The target is a SnoaL-like domain-containing protein, and the binder is a 126-residue nanobody. The site spans one face of a helix, the loops around it and a small patch of strand.

Target sequence: MNHSFLSGIDLLLAYEEIRMVKSRYCRLIDTKQWEALKDVFAPDAVADFSTEGNPIPVLEGRDTIVKVFEDLVDPAVTVHQVHSADIELISPIEARVLSPMEDYVTFPEGSEHKSFHGYGYYHETFVQLDGRWYIKHTRLERLRLDIL

Starting nanobody: QVQLVESGGGLVQPGGSLRLSCAASGFTFDKSIMNWVRQPPGKGLEWVSGITPKGVLTTYADSVEGRFTIIRDNDKKMVYLQMTSLKTEDTAVYYCAKDPLLLRPSPELLEESASEGQGTQVTVSS

The predicted pose of the binder on its target:
Amino acid sequence: MNHSFLSGIDLLLAYEEIRMVKSRYCRLIDTKQWEALKDVFAPDAVADFSTEGNPIPVLEGRDTIVKVFEDLVDPAVTVHQVHSADIELISPIEARVLSPMEDYVTFPEGSEHKSFHGYGYYHETFVQLDGRWYIKHTRLERLRLDIL
Amino acid sequence: QVQLVESGGGLVQPGGSLRLSCAASGFTFDKSIMNWVRQPPGKGLEWVSGITPKGVLTTYADSVEGRFTIIRDNDKKMVYLQMTSLKTEDTAVYYCAKDPLLLRPSPELLEESASEGQGTQVTVSS
């Protein structure tokens, strides 16, 4: 596909900015900075967990997404790591992103929640709004879950 | 020791309503996801509904969505299941369960969590 929408350097900057947004996503979740986490999502972002065979509805809107994440993550100590993302620009302002990921989720001793080490892929769409990149759609494909 | 005490079951006609209660103790209730599961006659456990620790997200099996409402009161360490428009297919022993690592835990995990209580019988019959 022709990438003439962006010059070589502008293309690399877009890739780097997209990867930095996903890195902030991981860090802000793990450090529980919920108001700041809102800034990685487009206002109308969508999070889709239904493909994991669970009954969580598709979450619509960044405020809803972050509020649910806060509710689920606050009781735990988490470490989310993403690895080199595969990025395809489909326009100057839209990218399809596939990120390998793993997470460790540790609950307090005596908790009935099981601590785990999980592996999978984030399947995402990013959009550029007012010169900045945001997550527009995110879906976690979980491939492996080791109970600790 | 974790204890889950279910109550509020009974015999109702189709279309009727019941509210189930679950009193919880022995764990950090306000940091736990809570669920309702049920065991229909002669069948295994089925997940019914779940609620996140602060109640921000509630989830329901397709078969009960729109008819059942899960509610929690963290100050009283209670979880409730408000059931309306009951059908004969809703006949089961209902258990509350604390879990999950997964929103759809394996049957073994469901049985382990639900075993902390005796359940409450709901019978929907004409």

All structures are modeled and every binding verdict is a prediction, not a measurement. Numbering is sequential along each chain, without an antibody scheme.

The target helix presents K67, V68, D71 and L72. One target loop carries N54, P55, I56 and P57, and another runs from F107 to H113, between strand residues V105 and F116. Each round changes the incumbent, the best nanobody so far, and only improvements carry forward.

Round 1. Here I to H at position 33, with P to T at position 100, lowers predicted binding. Binder I33 rests against target L72 and H113, while binder P100 grazes the same histidine. The variant has no reliable placement. A polar ring may suit the leucine poorly, but neither change is isolated.

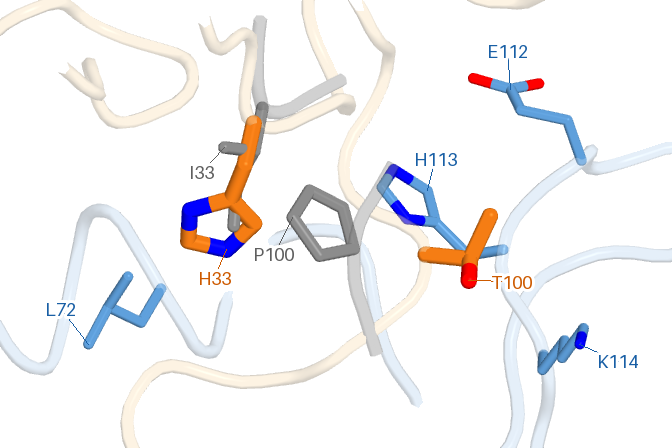
I to H at position 33 and P to T at position 100, with old side chains gray, new ones orange, and target L72, E112, H113 and K114 blue. Here and below, any dashes link polar atoms that lie close in one sampled model; a bond that most other predictions lack is treated as absent in the text.

Round 2. The changes are G to L at position 55 and L to F at position 103, and the computed verdict is strongly destabilizing for binding. The backbone of binder G55 hydrogen-bonds to target D71, and binder L103 lies along target N54, P55 and I56. The new contacts are uncertain, though leucine could crowd the turn that glycine occupies.

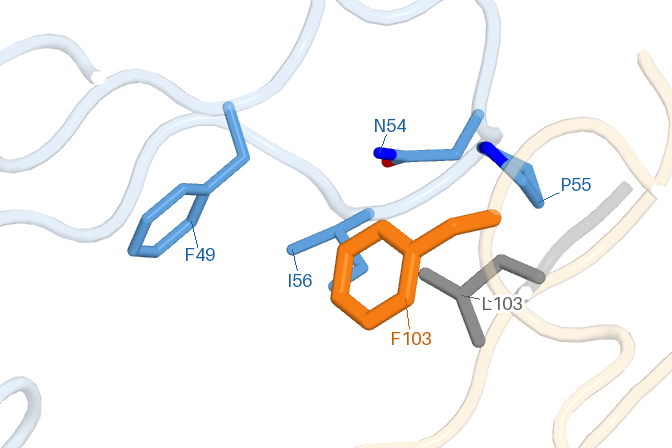
L to F at position 103, overlaid on the earlier pose near target N54, P55 and I56.

Round 3. Consider L to K at position 102, which is expected to worsen binding. Binder L102 has no consistent target partner and the variant cannot be placed with confidence, so contacts do not explain the loss.

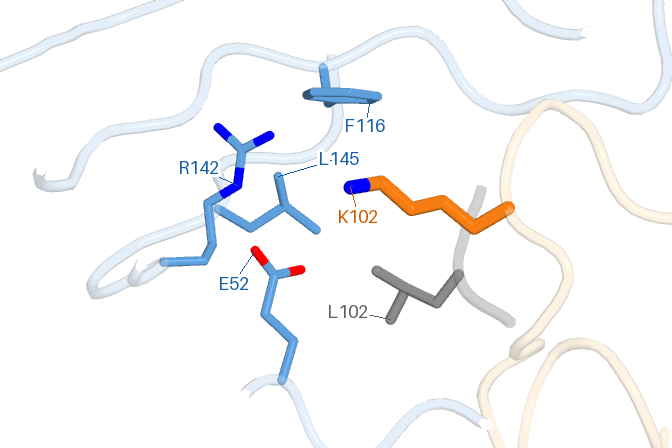
L to K at position 102, overlaid on the earlier pose with target E52, F116, R142 and L145.

Round 4. V to I at position 56 is a predicted loss for binding. Binder V56 nestles among target K67, V68 and D71, and its backbone hydrogen-bonds to that aspartate. Isoleucine's fit is unresolved, but a penalty for one extra methylene suggests there is little spare room.

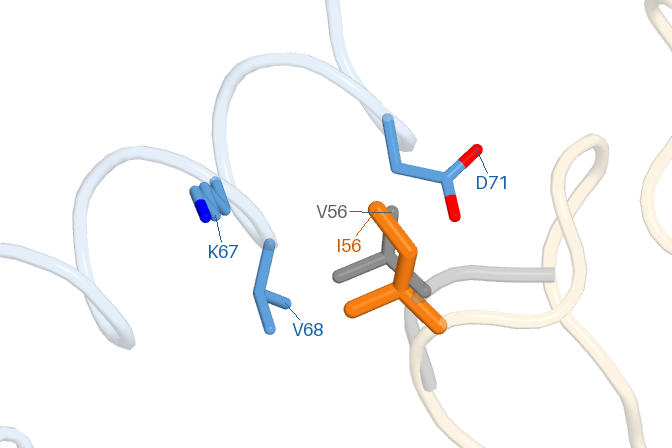
V to I at position 56, beside target K67, V68 and D71.

Round 5. Here's what S to F at position 32 and L to F at positions 102 and 103 do to this binder: they raise modeled affinity. Binder S32 only brushes target H113, whereas its replacement leans on target S111. Binder F102 gains packing with target N54 and L72 and a backbone hydrogen bond to the asparagine. Binder F103 keeps target N54 and I56 but lets go of P55. Elsewhere, binder K31 reaches target P108, while some packing on target D71 and E112 disappears. The rings plausibly fill more of the interface, though none earns individual credit. All three carry forward.

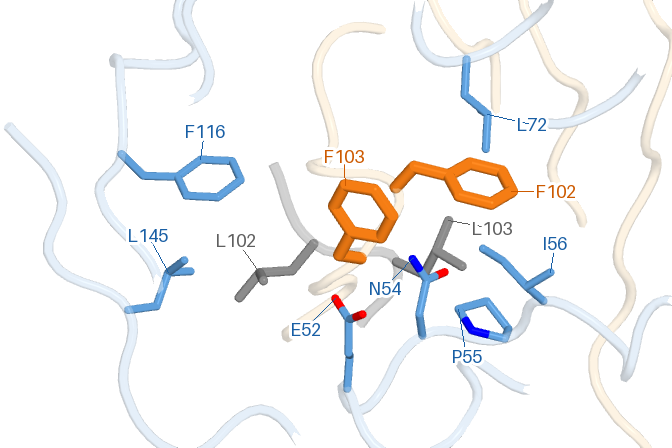
L to F at positions 102 and 103, with target N54, P55, I56 and L72.

Round 6. For L to R at position 57, the computed binding call is greatly weakened relative to the incumbent. Binder L57 sits among target I56, P57 and V68. No dependable pose emerges, and this nonpolar patch probably offers a charge little in return for shedding water.

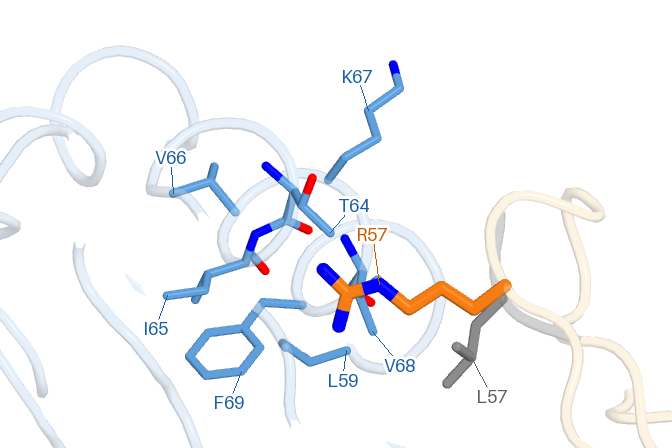
L to R at position 57, overlaid on the earlier pose near target L59, T64 and V68.

Round 7. Here K to W at position 31, with F to R at position 103, sharply lowers predicted binding. Binder K31 lies against target P75 and P108, and binder F103 against target N54 and I56. With the new geometry unknown, either bulk between the prolines or charge beside the isoleucine could be responsible.

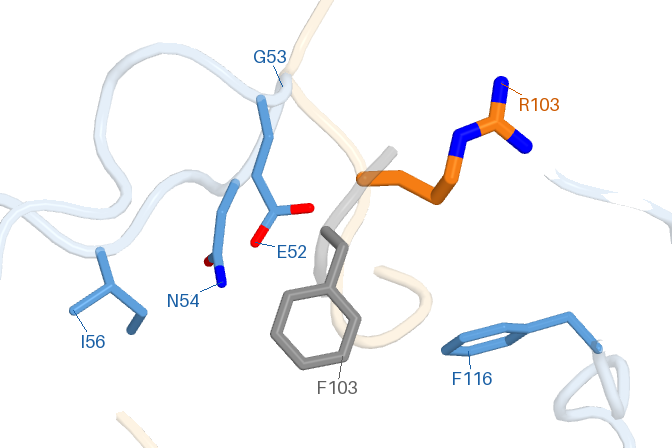
F to R at position 103, near target E52, G53, N54 and I56.

Round 8. The change is T to H at position 52, and the modeled verdict is strongly destabilizing for binding. Binder T52 hydrogen-bonds to target D71 and touches target L72. Histidine yields no convincing complex, perhaps because its ring is too large for a spot suited to a small hydroxyl side chain.

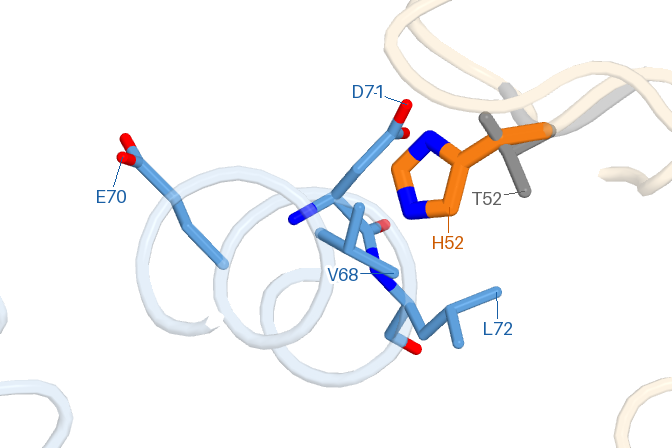
T to H at position 52, overlaid on the earlier pose beside target D71 and L72.

Round 9. Consider G to N at position 55 with R to Y at position 104, a pair expected to worsen binding. Binder G55 now only skims target D71, while binder R104 rests on target L145. The variant's placement is doubtful, and the contacts do not single out a cause.

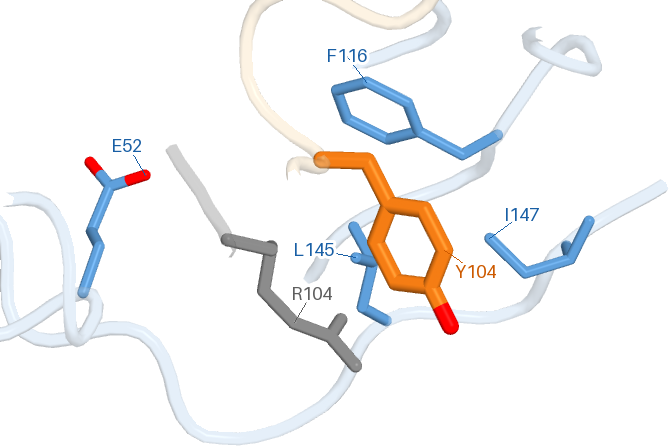
R to Y at position 104, overlaid on the earlier pose with target E52, F116, L145 and I147.

Round 10. P to H at position 53 with L to Q at position 101 is a large predicted loss for binding. Binder P53 lightly meets target D71 and P75, and binder L101 presses on target F107. Without a trustworthy pose, lost loop rigidity and lost nonpolar packing both remain possible explanations.

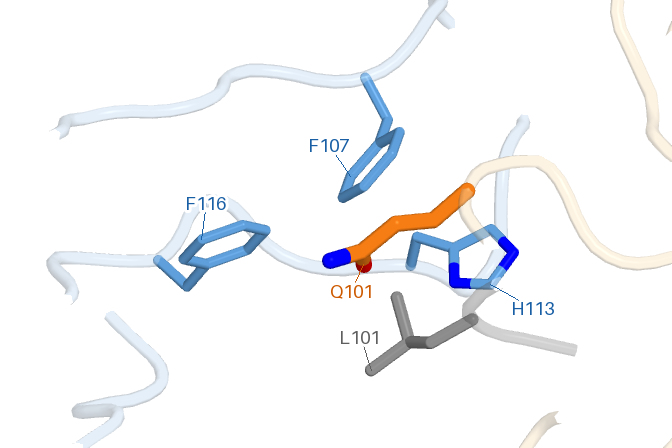
L to Q at position 101, overlaid on the earlier pose near target F107, H113 and F116.

Round 11. Here's what G to A at position 55 does: it raises predicted affinity. Both residues make only glancing contact with target D71, so no new contact explains the gain. A methyl may steady the turn without the bulk of leucine or asparagine, although both of those came with another change. A55 joins the incumbent.

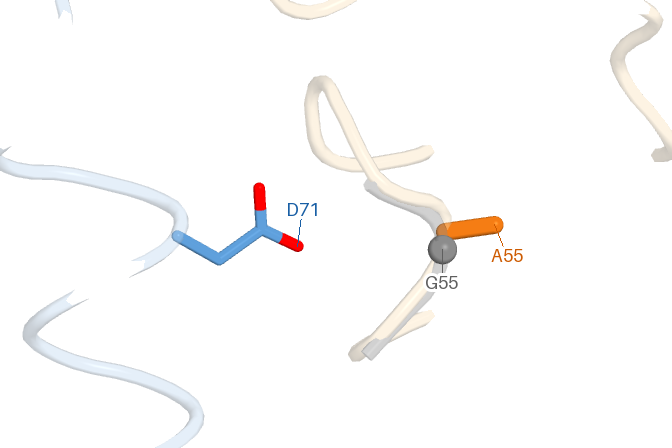
G to A at position 55, beside target D71.

Round 12. For L to E at position 57 with P to L at position 100, the computed call is much weaker binding than the incumbent's. Binder L57 covers target I56 and P57, and binder P100 fits against target F107 and S111. The new arrangement is unresolved. Charge at position 57 again looks unwelcome, but losing the proline may also matter.

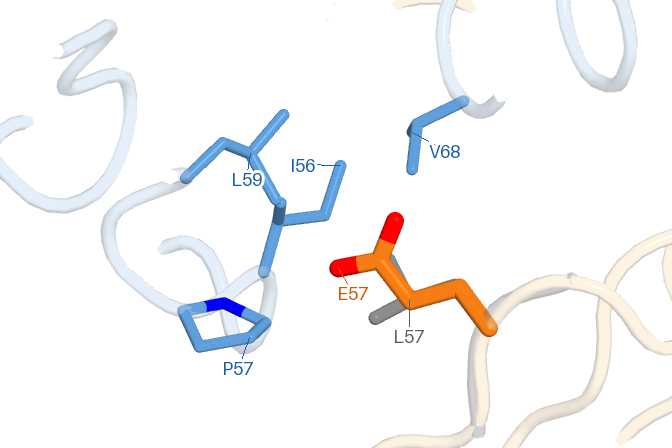
L to E at position 57, overlaid on the earlier pose with target I56, P57 and V68.

Round 13. Here F to Y at position 32, I to L at position 33 and F to G at position 102 steeply lower modeled binding. Binder F32 lies across target P108, G110 and S111, binder I33 meets target L72, and binder F102 now just grazes target N54. The variant finds no clear pose, and the added hydroxyl, shifted branch and deleted ring cannot be judged separately.

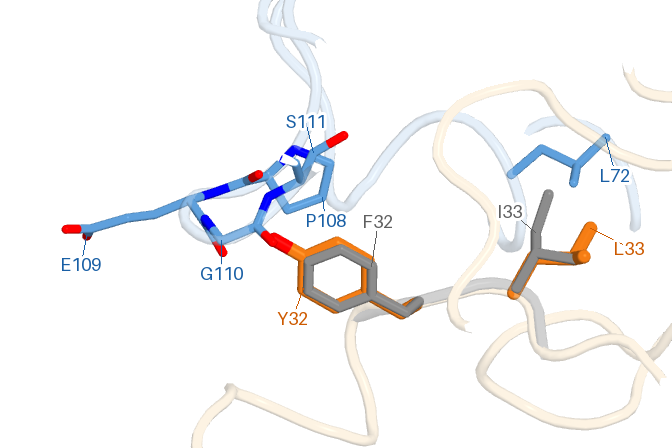
F to Y at position 32 and I to L at position 33, overlaid on the earlier pose with target L72, P108, G110 and S111.

Round 14. The change is P to K at position 100, and the predicted verdict is strongly destabilizing for binding. Proline's packing against target F107 and S111 gives way to a backbone hydrogen bond with target H113. Binder L57 and D99 pick up target V68 and H113, respectively. These additions apparently cannot replace the fit and rigidity of the compact ring.

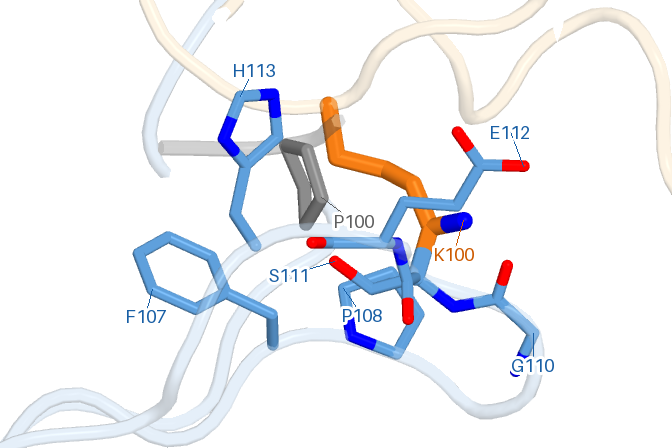
P to K at position 100, near target F107, S111 and H113.

Round 15. Consider T to S at position 52, which is expected to improve binding. Serine keeps the hydrogen bond to target D71 and gives up target L72, which binder F103 now reaches. Binder K54 loses its salt bridge to target D74. Together with the histidine result, this suggests that position 52 suits a hydroxyl with minimal bulk. S52 is kept.

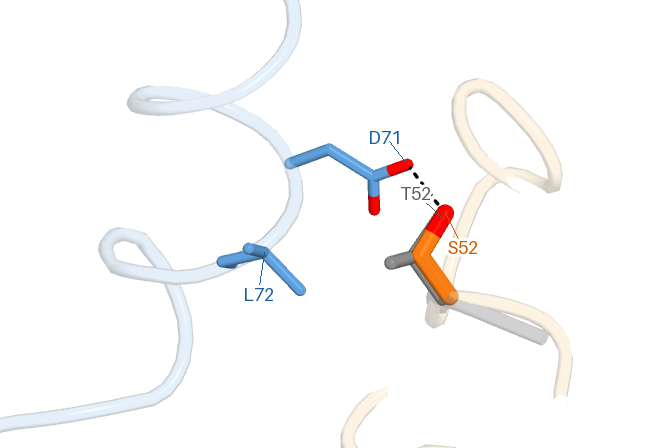
T to S at position 52, beside target D71 and L72.

Round 16. F to R at position 32 with I to V at position 33 is a large computed loss for binding. Arginine only skims the target loop where phenylalanine covers P108, G110 and S111, and the shorter valine scarcely reaches target L72. Binder T28 gains a hydrogen bond to target E109, and contacts from binder positions 101 to 103 reshuffle. Looser packing is the likely cost.

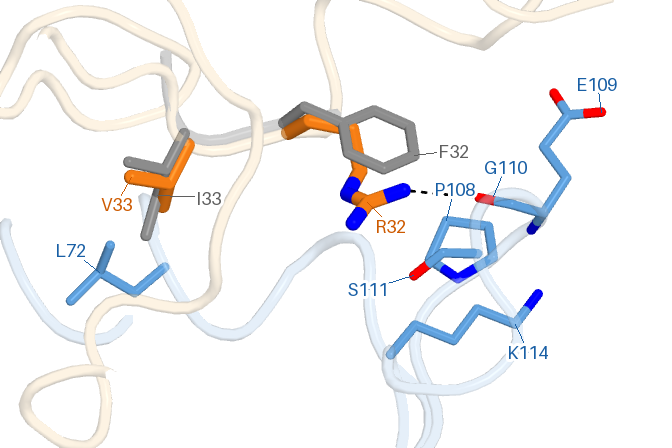
F to R at position 32 and I to V at position 33, with target L72, P108, E109 and G110.

Round 17. Here's what P to R at position 105 and S to D at position 106 do: they raise predicted affinity. Neither original residue holds a target contact. Binder R105 now lies along target N54 and P55, while binder D106 stays unengaged. Binder T59 and F103 also meet target P55 and binder L101 reaches target V105, though binder F102 leaves target L145. Broader loop coverage may explain the gain, but an indirect role for the aspartate is possible. Both changes carry forward.

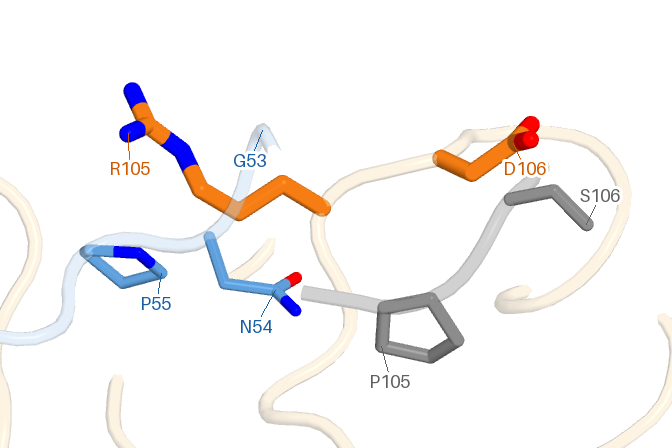
P to R at position 105 and S to D at position 106, with the old binder overlaid on the new pose near target G53, N54 and P55.

Round 18. For F to H at position 32, A to H at position 55 and F to S at position 102, modeled binding is greatly weakened relative to the incumbent. Binder H32 keeps target S111 and hydrogen-bonds to the backbone of target E109, but no longer covers P108 or G110. Binder H55 turns a light touch on target D71 into a backbone hydrogen bond, while binder S102 gives up target F116. The pose shifts, pulling binder L101 off target V105 and F107, and binder F103 off target P55. New hydrogen bonds again seem a poor trade for packing.

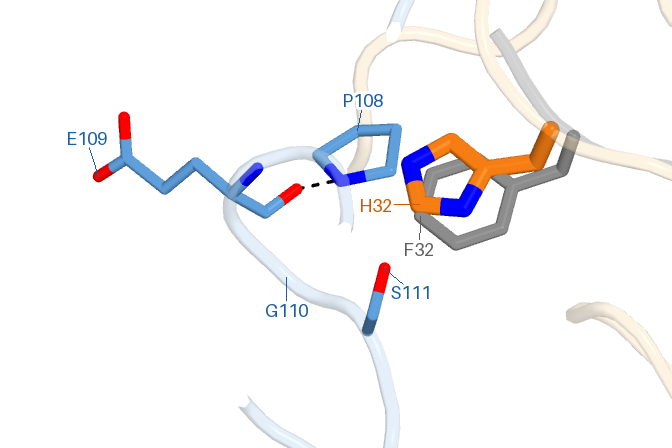
F to H at position 32, near target P108, E109, G110 and S111.

The best design overall is the one from round 17, predicted to bind far better than the start. It carries F32, S52, A55, F102, F103, R105 and D106.

Final nanobody: QVQLVESGGGLVQPGGSLRLSCAASGFTFDKFIMNWVRQPPGKGLEWVSGISPKAVLTTYADSVEGRFTIIRDNDKKMVYLQMTSLKTEDTAVYYCAKDPLFFRRDPELLEESASEGQGTQVTVSS

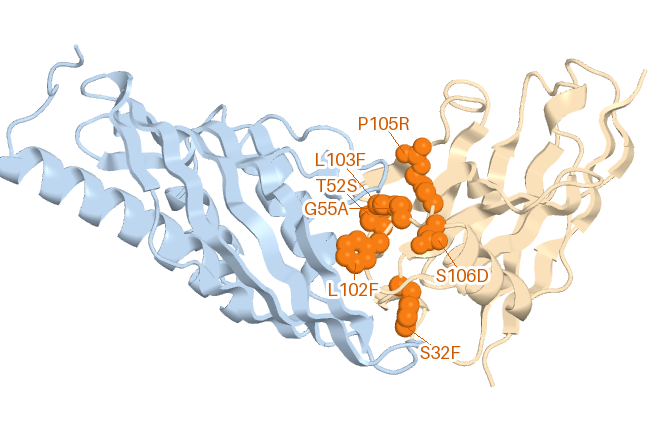
The whole final complex, with the target pale blue, the binder pale orange and side chains that differ from the start as orange spheres.

Against the target helix, the predictions favor compact, closely fitted binder residues: serine at 52 to hydrogen-bond with target D71, alanine at 55, valine at 56, and isoleucine at 33 against target L72. Along target N54 to P57, they favor a nonpolar cover from binder W47, L57 and F103, extended by the long side chain of R105, tested only together with D106. Around target F107, P108 and F116, they favor rings and nonpolar side chains, supplied by binder F32, P100, L101 and F102.

The predictions argue against extra bulk at binder positions 52 and 56, charge at 57, and lysine at 100 or 102. Residues larger than alanine at 55 and polar replacements at 32 also look unfavorable, though that evidence comes only from combined changes. Across this site, they favor preserving snug nonpolar packing over exchanging it for additional hydrogen bonds.